# Fitting an antibody to a DUF4275 family protein

An arginine on a helix marks this site on the target, a DUF4275 family protein from an unclassified Exiguobacterium. The binder is an antibody Fv. All structures and binding effects described here are inferred by computation, not observed in experiments.

Target sequence: MEQLIRQLTFKRVGVTLVESGGRLLRERWRNTFLDEGRQVRPFLWEQLLESDVKGTKADDAFNRAKTWKCYLFFESSTDIAILDFSQSKLVKRSDFVVWESEYADLYIVDEHMTWTYVVPHEQEYGPYFIKRIKGEPK

Starting antibody: VH: QVQLQQSGGGLVQPGGSMKIFCAASGFTFKFADMDWVRQSPEKGLEWVAEIQNKINDYETYYAESVKGRFTITRDDSKSRMSLQMNSLRAEDTGIYYCSGEVGDVVYWGQGTTVTVSS VL: DIQLTQTPLSLPVSLGDQASISCRSSQSRLIIILIKFLHWYLQKPGQSPKLLIYKASNRASGVPDRFSGSGSGTDFTLKISSVEAEDLGVYFCSQHLGPITFGGGTKLEIK

Structure prediction before any mutation:
């Protein structure tokens, strides 16, 4: 976690830690971005709705969408952070890579659940960017 | 035993160039973020530049006072960091330390003096 | 950038005295994070800085237990319970949250 905060601070991302409380956020995110037919997969990022926006295209889409209030949560930790990108530099996948396994799979979502940026721990997968248009079916 | 051995430095005229070096031993260099910090009587300890390890794609960051004039580089296979200093000014005069951070431990080199004077 | 203000600039003591050095951060909004990145160094004449306390309160390897660090929010303190001659020199606080910044230093010297 400390390495991640440090990297984000170099990128001028505002970071506010909130210990514990990620369950409600995770449930809202699951209801918005997961494919029910994939729920047998072990990781949330394996259960995502199908998207062709991945890799560097996902980084580009995220940089266009990121805002002053986003939520960060993790696969294995109940910790959450509030992220402010309003004055940030451009970011890329390597800014979100950490050694600690409990923070290695991470999920960023805007305050209104309209998009998510997902960084799996496995380097050959992702990052993913998924946008939900209001009223559009899953 | 951990050691950061510095080399280079000396006297240089304003507008000149110089390269200083830091060689590491006794710890796993490739996992360290590496920094240059300078010290002068007028400004005390002042951070100059950082080069991050492979996890953060070797990204570099510079103090505004040196941006565009200084270039930090590293070679993990040689456990070595360098600072190329161009367009040197009198205010760049000081003792330059290399510093490495691995986990909770911060290591410092012995310092090398750079004097920018006519 | 995070500014660090140390007080006092000079601290004259007698051997055996308690000493206390303050470091204050300019950043009031992000202070829960700062404790994880605030360190203390001792620099003796002609030497490079040596890590004394990391993450506000943890003694580095080989540092005697007469040294202690504390603090929260914007305010951090280094204490020496009984000053010895080997403790003389200049003390710096630093923060490593992003671009590294340093306090101006506190010279611990014999009166």
């Amino acid at each position: 976690m400390e390495q991640l905060i440090r990297q984000l601070t170099f990128k001028r991302v505002g970071v506010t830690l909130v210990e514990s409380g990620g369950r409600l956020l995770r449930e809202r995110w699951r209801n918005t971005f997961l494919d029910e037919g994939r729920q047998v997969r072990p990781f949330l990022w394996e259960q995502l709705l199908e998207s062709d926006v991945k890799g560097t295209k996902a980084d580009d889409a995220f940089n266009r969408a990121k805002t002053w209030k986003c939520y960060l949560f993790f696969e294995s930790s109940t910790d959450i952070a509030i992220l402010d990108f309003s004055q940030s530099k451009l970011v890329k996948r390597s800014d979100f890579v950490v050694w600690e396994s409990e923070y290695a799979d991470l999920y960023i979502v805007d305050e209104h659940m309209t998009w998510t940026y997902v960084v799996p721990h496995e380097q050959e997968y992702g990052p993913y960017f998924i946008k939900r248009i209001k009223g559009e079916p899953k | 035993q951990v050691q950061l051995q510095q080399s280079g430095g000396g006297l240089v005229q304003p507008g000149g160039s110089m390269k200083i070096f830091c060689a590491a031993s006794g710890f796993t260099f490739k996992f360290a973020d590496m920094d240059w910090v300078r010290q002068s009587p007028e400004k005390g300890l002042e951070w100059v530049a950082e080069i991050q390890n492979k996890i953060n794609d070797y990204e570099t960051y510079y103090a505004e006072s040196v941006k565009g004039r200084f270039t930090i580089t590293r070679d993990d296979s040689k456990s070595r960091m360098s600072l190329q200093m161009n367009s040197l000014r009198a205010e760049d005069t000081g003792i330059y330390y290399c510093s490495g951070e691995v986990g909770d431990v911060v290591y410092w080199g012995q310092g090398t003096t750079v004097t920018v004077s006519s | 950038d995070i500014q660090l203000t140390q007080t006092p600039l000079s601290l004259p003591v007698s051997l055996g005295d308690q000493a206390s050095i303050s470091c204050r951060s300019s950043q009031s909004r992000l202070i829960i994070i700062l404790i994880k990145f605030l360190h203390w160094y001792l620099q003796k004449p002609g030497q490079s800085p040596k890590l004394l306390i990391y993450k506000a309160s943890n003694r580095a390897s080989g540092v005697p237990d007469r040294f202690s660090g504390s603090g929260s929010g914007t305010d951090f303190t280094l204490k020496i319970s009984s000053v010895e001659a080997e403790d003389l020199g200049v003390y710096f606080c630093s923060q490593h949250l992003g671009p590294i910044t340093f306090g101006g230093g506190t010279k611990l010297e014999i009166k």

Numbering is sequential along each chain. Antibody residues are marked heavy or light, and the rest belong to the target. At the start, the arginine, R6, forms salt bridges with heavy D33 and heavy E50.

## The light chain along the R6 helix

What does light I32T + light H96N do to the starting design?

Prediction: Predicted binding is stronger, and this mutant becomes the running best. Light N96 keeps the histidine's backbone hydrogen bond to R6 and also rests against that arginine, while light position 32 has no steady target contact before or after. Elsewhere, heavy N56 gains hydrogen bonds and heavy D33 loses its salt bridge. Asparagine may fit better beside R6, but neither mutation can be credited alone.

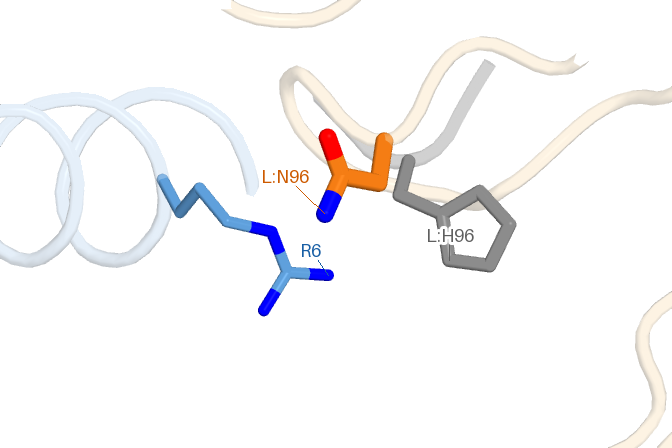
Light H96N beside target R6, with the old side chain gray, the new one orange and the target blue. Throughout, dashed lines are the polar contacts of just the one model drawn; a bond that most other predictions lack is treated as absent in the text.

How does light G98T fare?

Prediction: Predicted binding is far weaker than for the running best, so glycine stays. Its backbone hydrogen-bonds to R6, whereas the mutant cannot be placed reliably on the target. A branched side chain may crowd the loop or disfavor a shape that glycine allows.

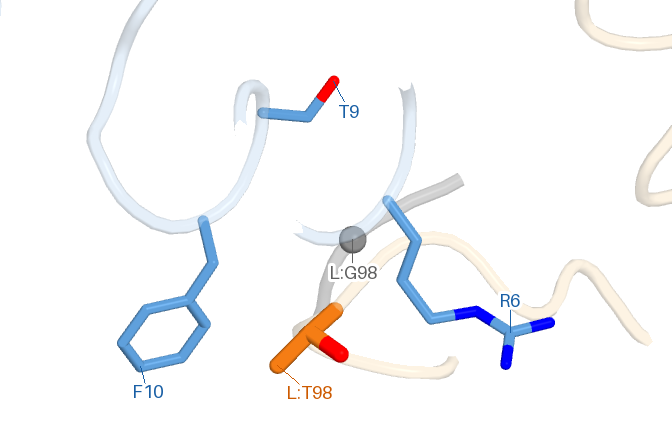
Light G98T with target R6, T9 and F10.

What comes of adding a hydroxyl with light F37Y?

Prediction: The mutation is expected to hurt and is dropped. Phenylalanine lies against E2, I5 and R6. Tyrosine adds a hydrogen bond to the E2 backbone but loses touch with R6, suggesting that the packing is worth more than the new bond.

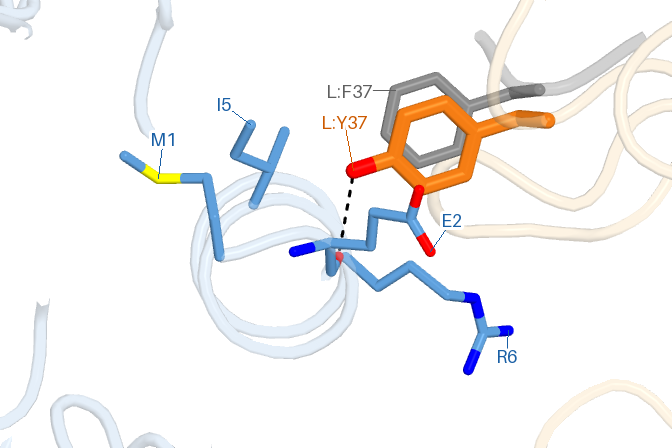
Light F37Y with target M1, E2, I5 and R6.

## Heavy CDR-H2 and the light loops

What happens with heavy D57S + light G98D?

Prediction: Modelled binding is much weaker, and neither mutation is kept. In the running best, heavy D57 forms a salt bridge with K92 and light G98 bonds to R6. The mutant yields no trustworthy arrangement to compare. Replacing the glycine could be enough, given light G98T, but the effects are not separated.

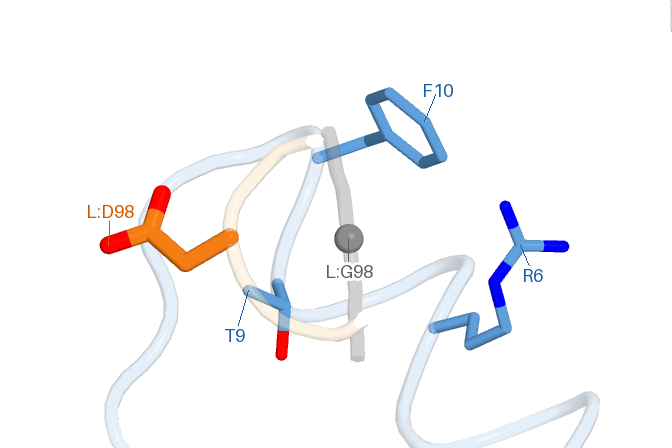
Light G98D with target R6, T9 and F10.

And a pair of leucines, heavy N56L + light G98L?

Prediction: Together they are expected to hurt, so the running best stands. Heavy L56 trades hydrogen bonds with Q3, Q7 and the S94 and V97 backbones for packing against Q3, V98 and W99. Light L98 touches R6 and F10, its backbone now bonding to that of F10. Salt bridges to K11 and K92 disappear, and the added packing apparently cannot repay the polar losses.

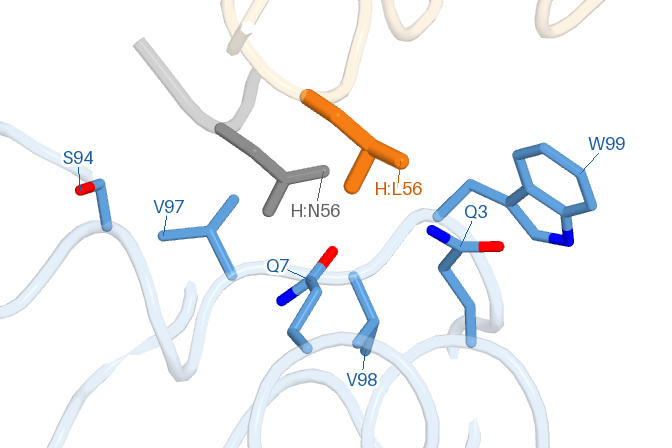
Heavy N56L with target Q3, Q7, S94, V97, V98 and W99.

What is the effect of light I100D?

Prediction: Predicted binding weakens, and isoleucine remains. It only grazes R6, while aspartate makes a salt bridge there. The cost of stripping water from a new charge may outweigh that attraction, and heavy N56 also loses hydrogen bonds.

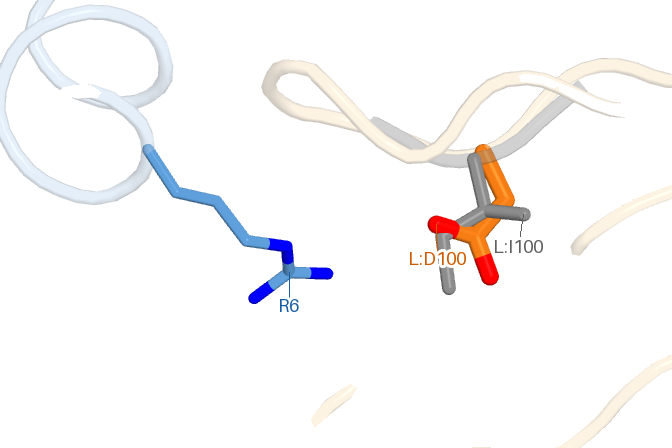
Light I100D with target R6.

How does light N96T compare with the running best?

Prediction: Threonine is expected to hurt, so asparagine is retained. The backbone hydrogen bond to R6 survives, but the packing against R6 goes, as does the bond from light G98. This suggests that side-chain shape matters here.

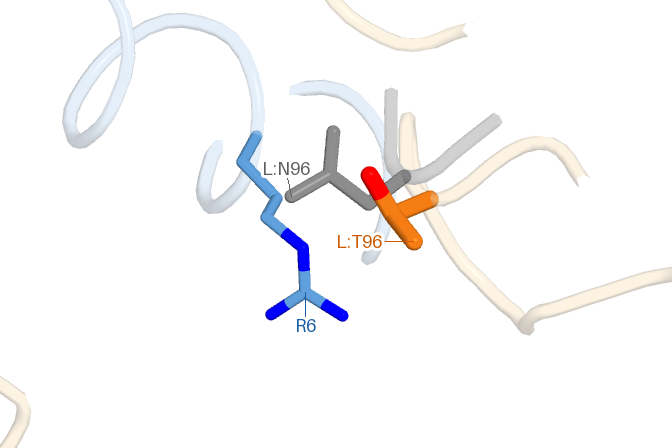
Light N96T with target R6.

What does a positive charge do in light F37R?

Prediction: It gives weaker predicted binding and is set aside. The ring's packing on E2, I5 and R6 gives way to a salt bridge with E2 and a like charge near R6. Repulsion may contribute, though lost R6 packing is a feature shared with the tyrosine mutant, as are lost heavy N56 hydrogen bonds.

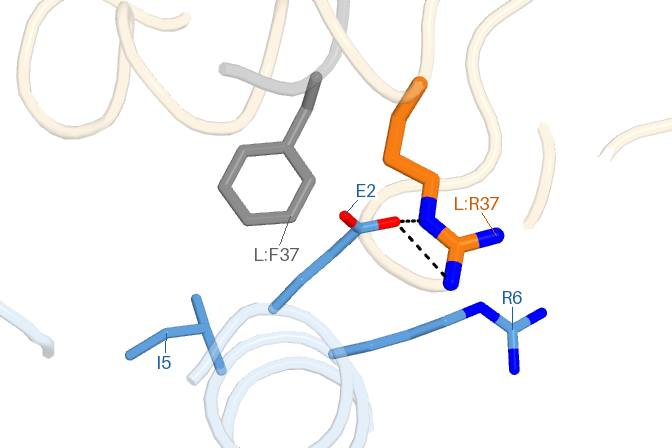
Light F37R with target E2, I5 and R6.

What about light G98N + light I100V?

Prediction: Computed binding is weaker, leaving the running best unchanged. Light N98 leans on F10 without glycine's backbone bond to R6. Light V100, like isoleucine, only brushes R6, and also skims F10. The glycine replacement is the likelier cause, since every mutant lacking it has fared worse.

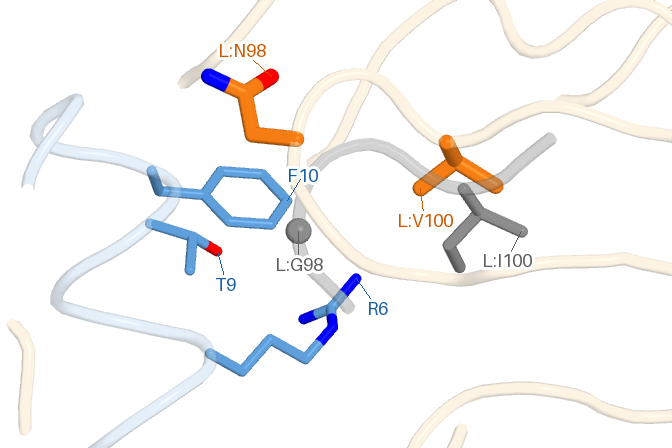
Light G98N + light I100V with target R6, T9 and F10.

## The heavy loops facing R6 and W99

What follows from heavy E101L?

Prediction: Leucine is expected to help, and it joins the running best. Glutamate has no lasting target contact, whereas leucine settles against R6. Heavy D33 regains its salt bridge to R6 and heavy N53 meets W99, although heavy N56 loses some hydrogen bonds. With acidic partners already nearby, the arginine may benefit more from nonpolar cover along its side chain than from another acid.

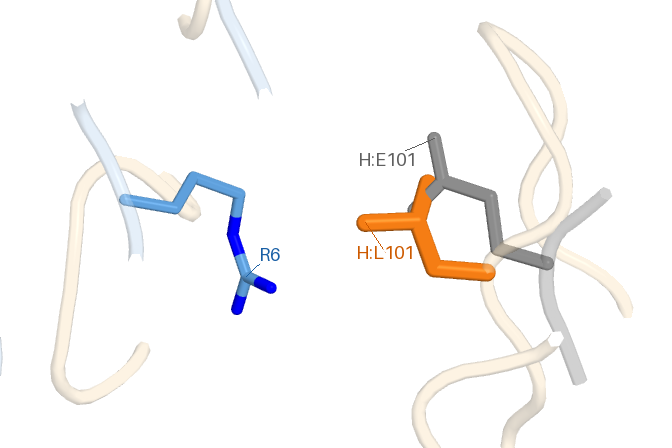
Heavy E101L with target R6.

Where does heavy F31K lead?

Prediction: Predicted binding is stronger, and the mutation is carried forward. Both side chains lie against W99, and lysine's long, positively tipped chain can suit an aromatic ring. Heavy N56 also recovers its bonds to Q3 and the S94 and V97 backbones. The local contact alone does not explain the gain.

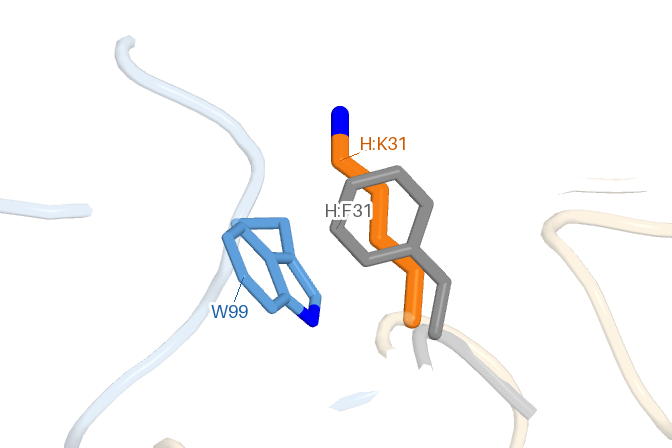
Heavy F31K with target W99.

What does the isomer swap heavy I55L do?

Prediction: Predicted binding is about the same, so isoleucine stays. Either residue covers V97, V98 and W99, suggesting that this hydrophobic patch accepts both shapes. Heavy N56 again loses hydrogen bonds, so such losses do not by themselves decide an outcome.

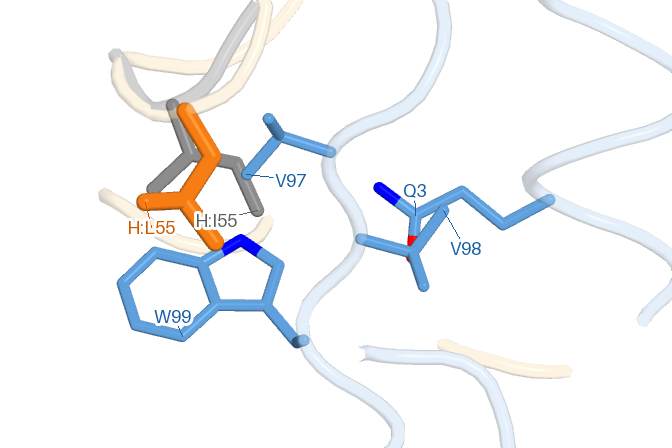
Heavy I55L with target Q3, V97, V98 and W99.

How does the interface respond to heavy N56K?

Prediction: The mutation is expected to hurt and is not adopted. Asparagine's bonds to Q3, Q7 and the target backbone vanish, and lysine brings a like charge close to R6. A compact amide, able to donate and accept hydrogen bonds, seems to suit this spot better than lysine or the earlier leucine.

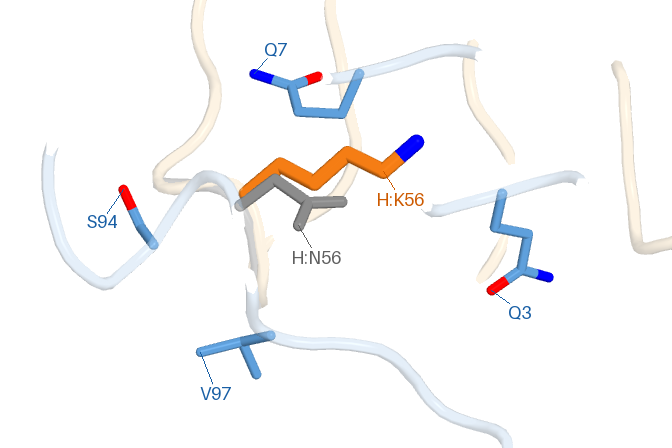
Heavy N56K with target Q3, Q7, S94 and V97.

## The light chain facing E2

What results from reversing a charge with light K55D?

Prediction: Modelled binding is weaker, so lysine is kept. It rests against E2 and forms a salt bridge with it. Aspartate puts a negative charge beside that glutamate, probably turning attraction into repulsion.

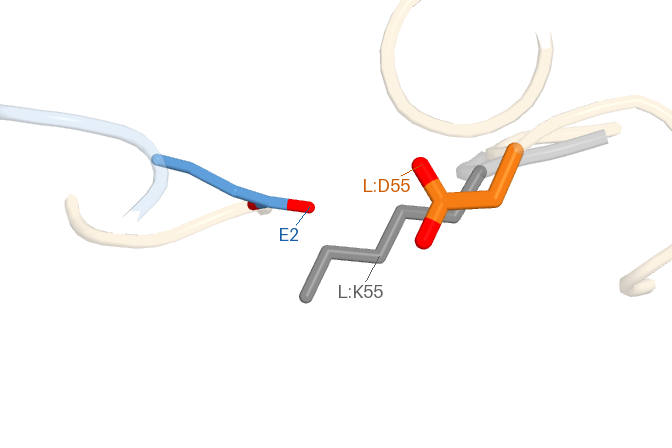
Light K55D with target E2.

## The whole interface

The best design overall carries heavy F31K + heavy E101L + light I32T + light H96N. Its predicted binding is far stronger than the starting design's, and its interface is modelled with confidence. Light T32 now lies against T16 and L17 and hydrogen-bonds to the L17 backbone.

Final antibody: VH: QVQLQQSGGGLVQPGGSMKIFCAASGFTFKKADMDWVRQSPEKGLEWVAEIQNKINDYETYYAESVKGRFTITRDDSKSRMSLQMNSLRAEDTGIYYCSGLVGDVVYWGQGTTVTVSS VL: DIQLTQTPLSLPVSLGDQASISCRSSQSRLITILIKFLHWYLQKPGQSPKLLIYKASNRASGVPDRFSGSGSGTDFTLKISSVEAEDLGVYFCSQNLGPITFGGGTKLEIK

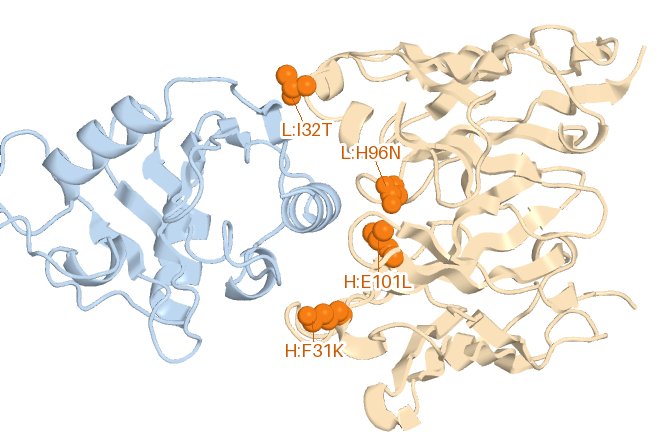
The final complex, with the target pale blue, the antibody pale orange and side chains that differ from the start as orange spheres.

What does this target want from a binder?

The predictions favor surrounding R6 with both charge and packing: acids at heavy 33 and 50, leucine at heavy 101, phenylalanine at light 37 and asparagine at light 96. They favor glycine at light 98, a small amide at heavy 56 and a positive charge at light 55, opposite E2. Near W99, heavy 55 takes isoleucine or leucine, and heavy 31 does better with lysine than phenylalanine. Heavy W47, heavy Y61 and light P99 supply rings around F10, though these positions are untested.

The predictions argue against replacing light G98, bringing positive charge near R6 or placing an acid at light 55. They also caution against trading nonpolar residues at light 37 or 100 for a new hydrogen bond or salt bridge.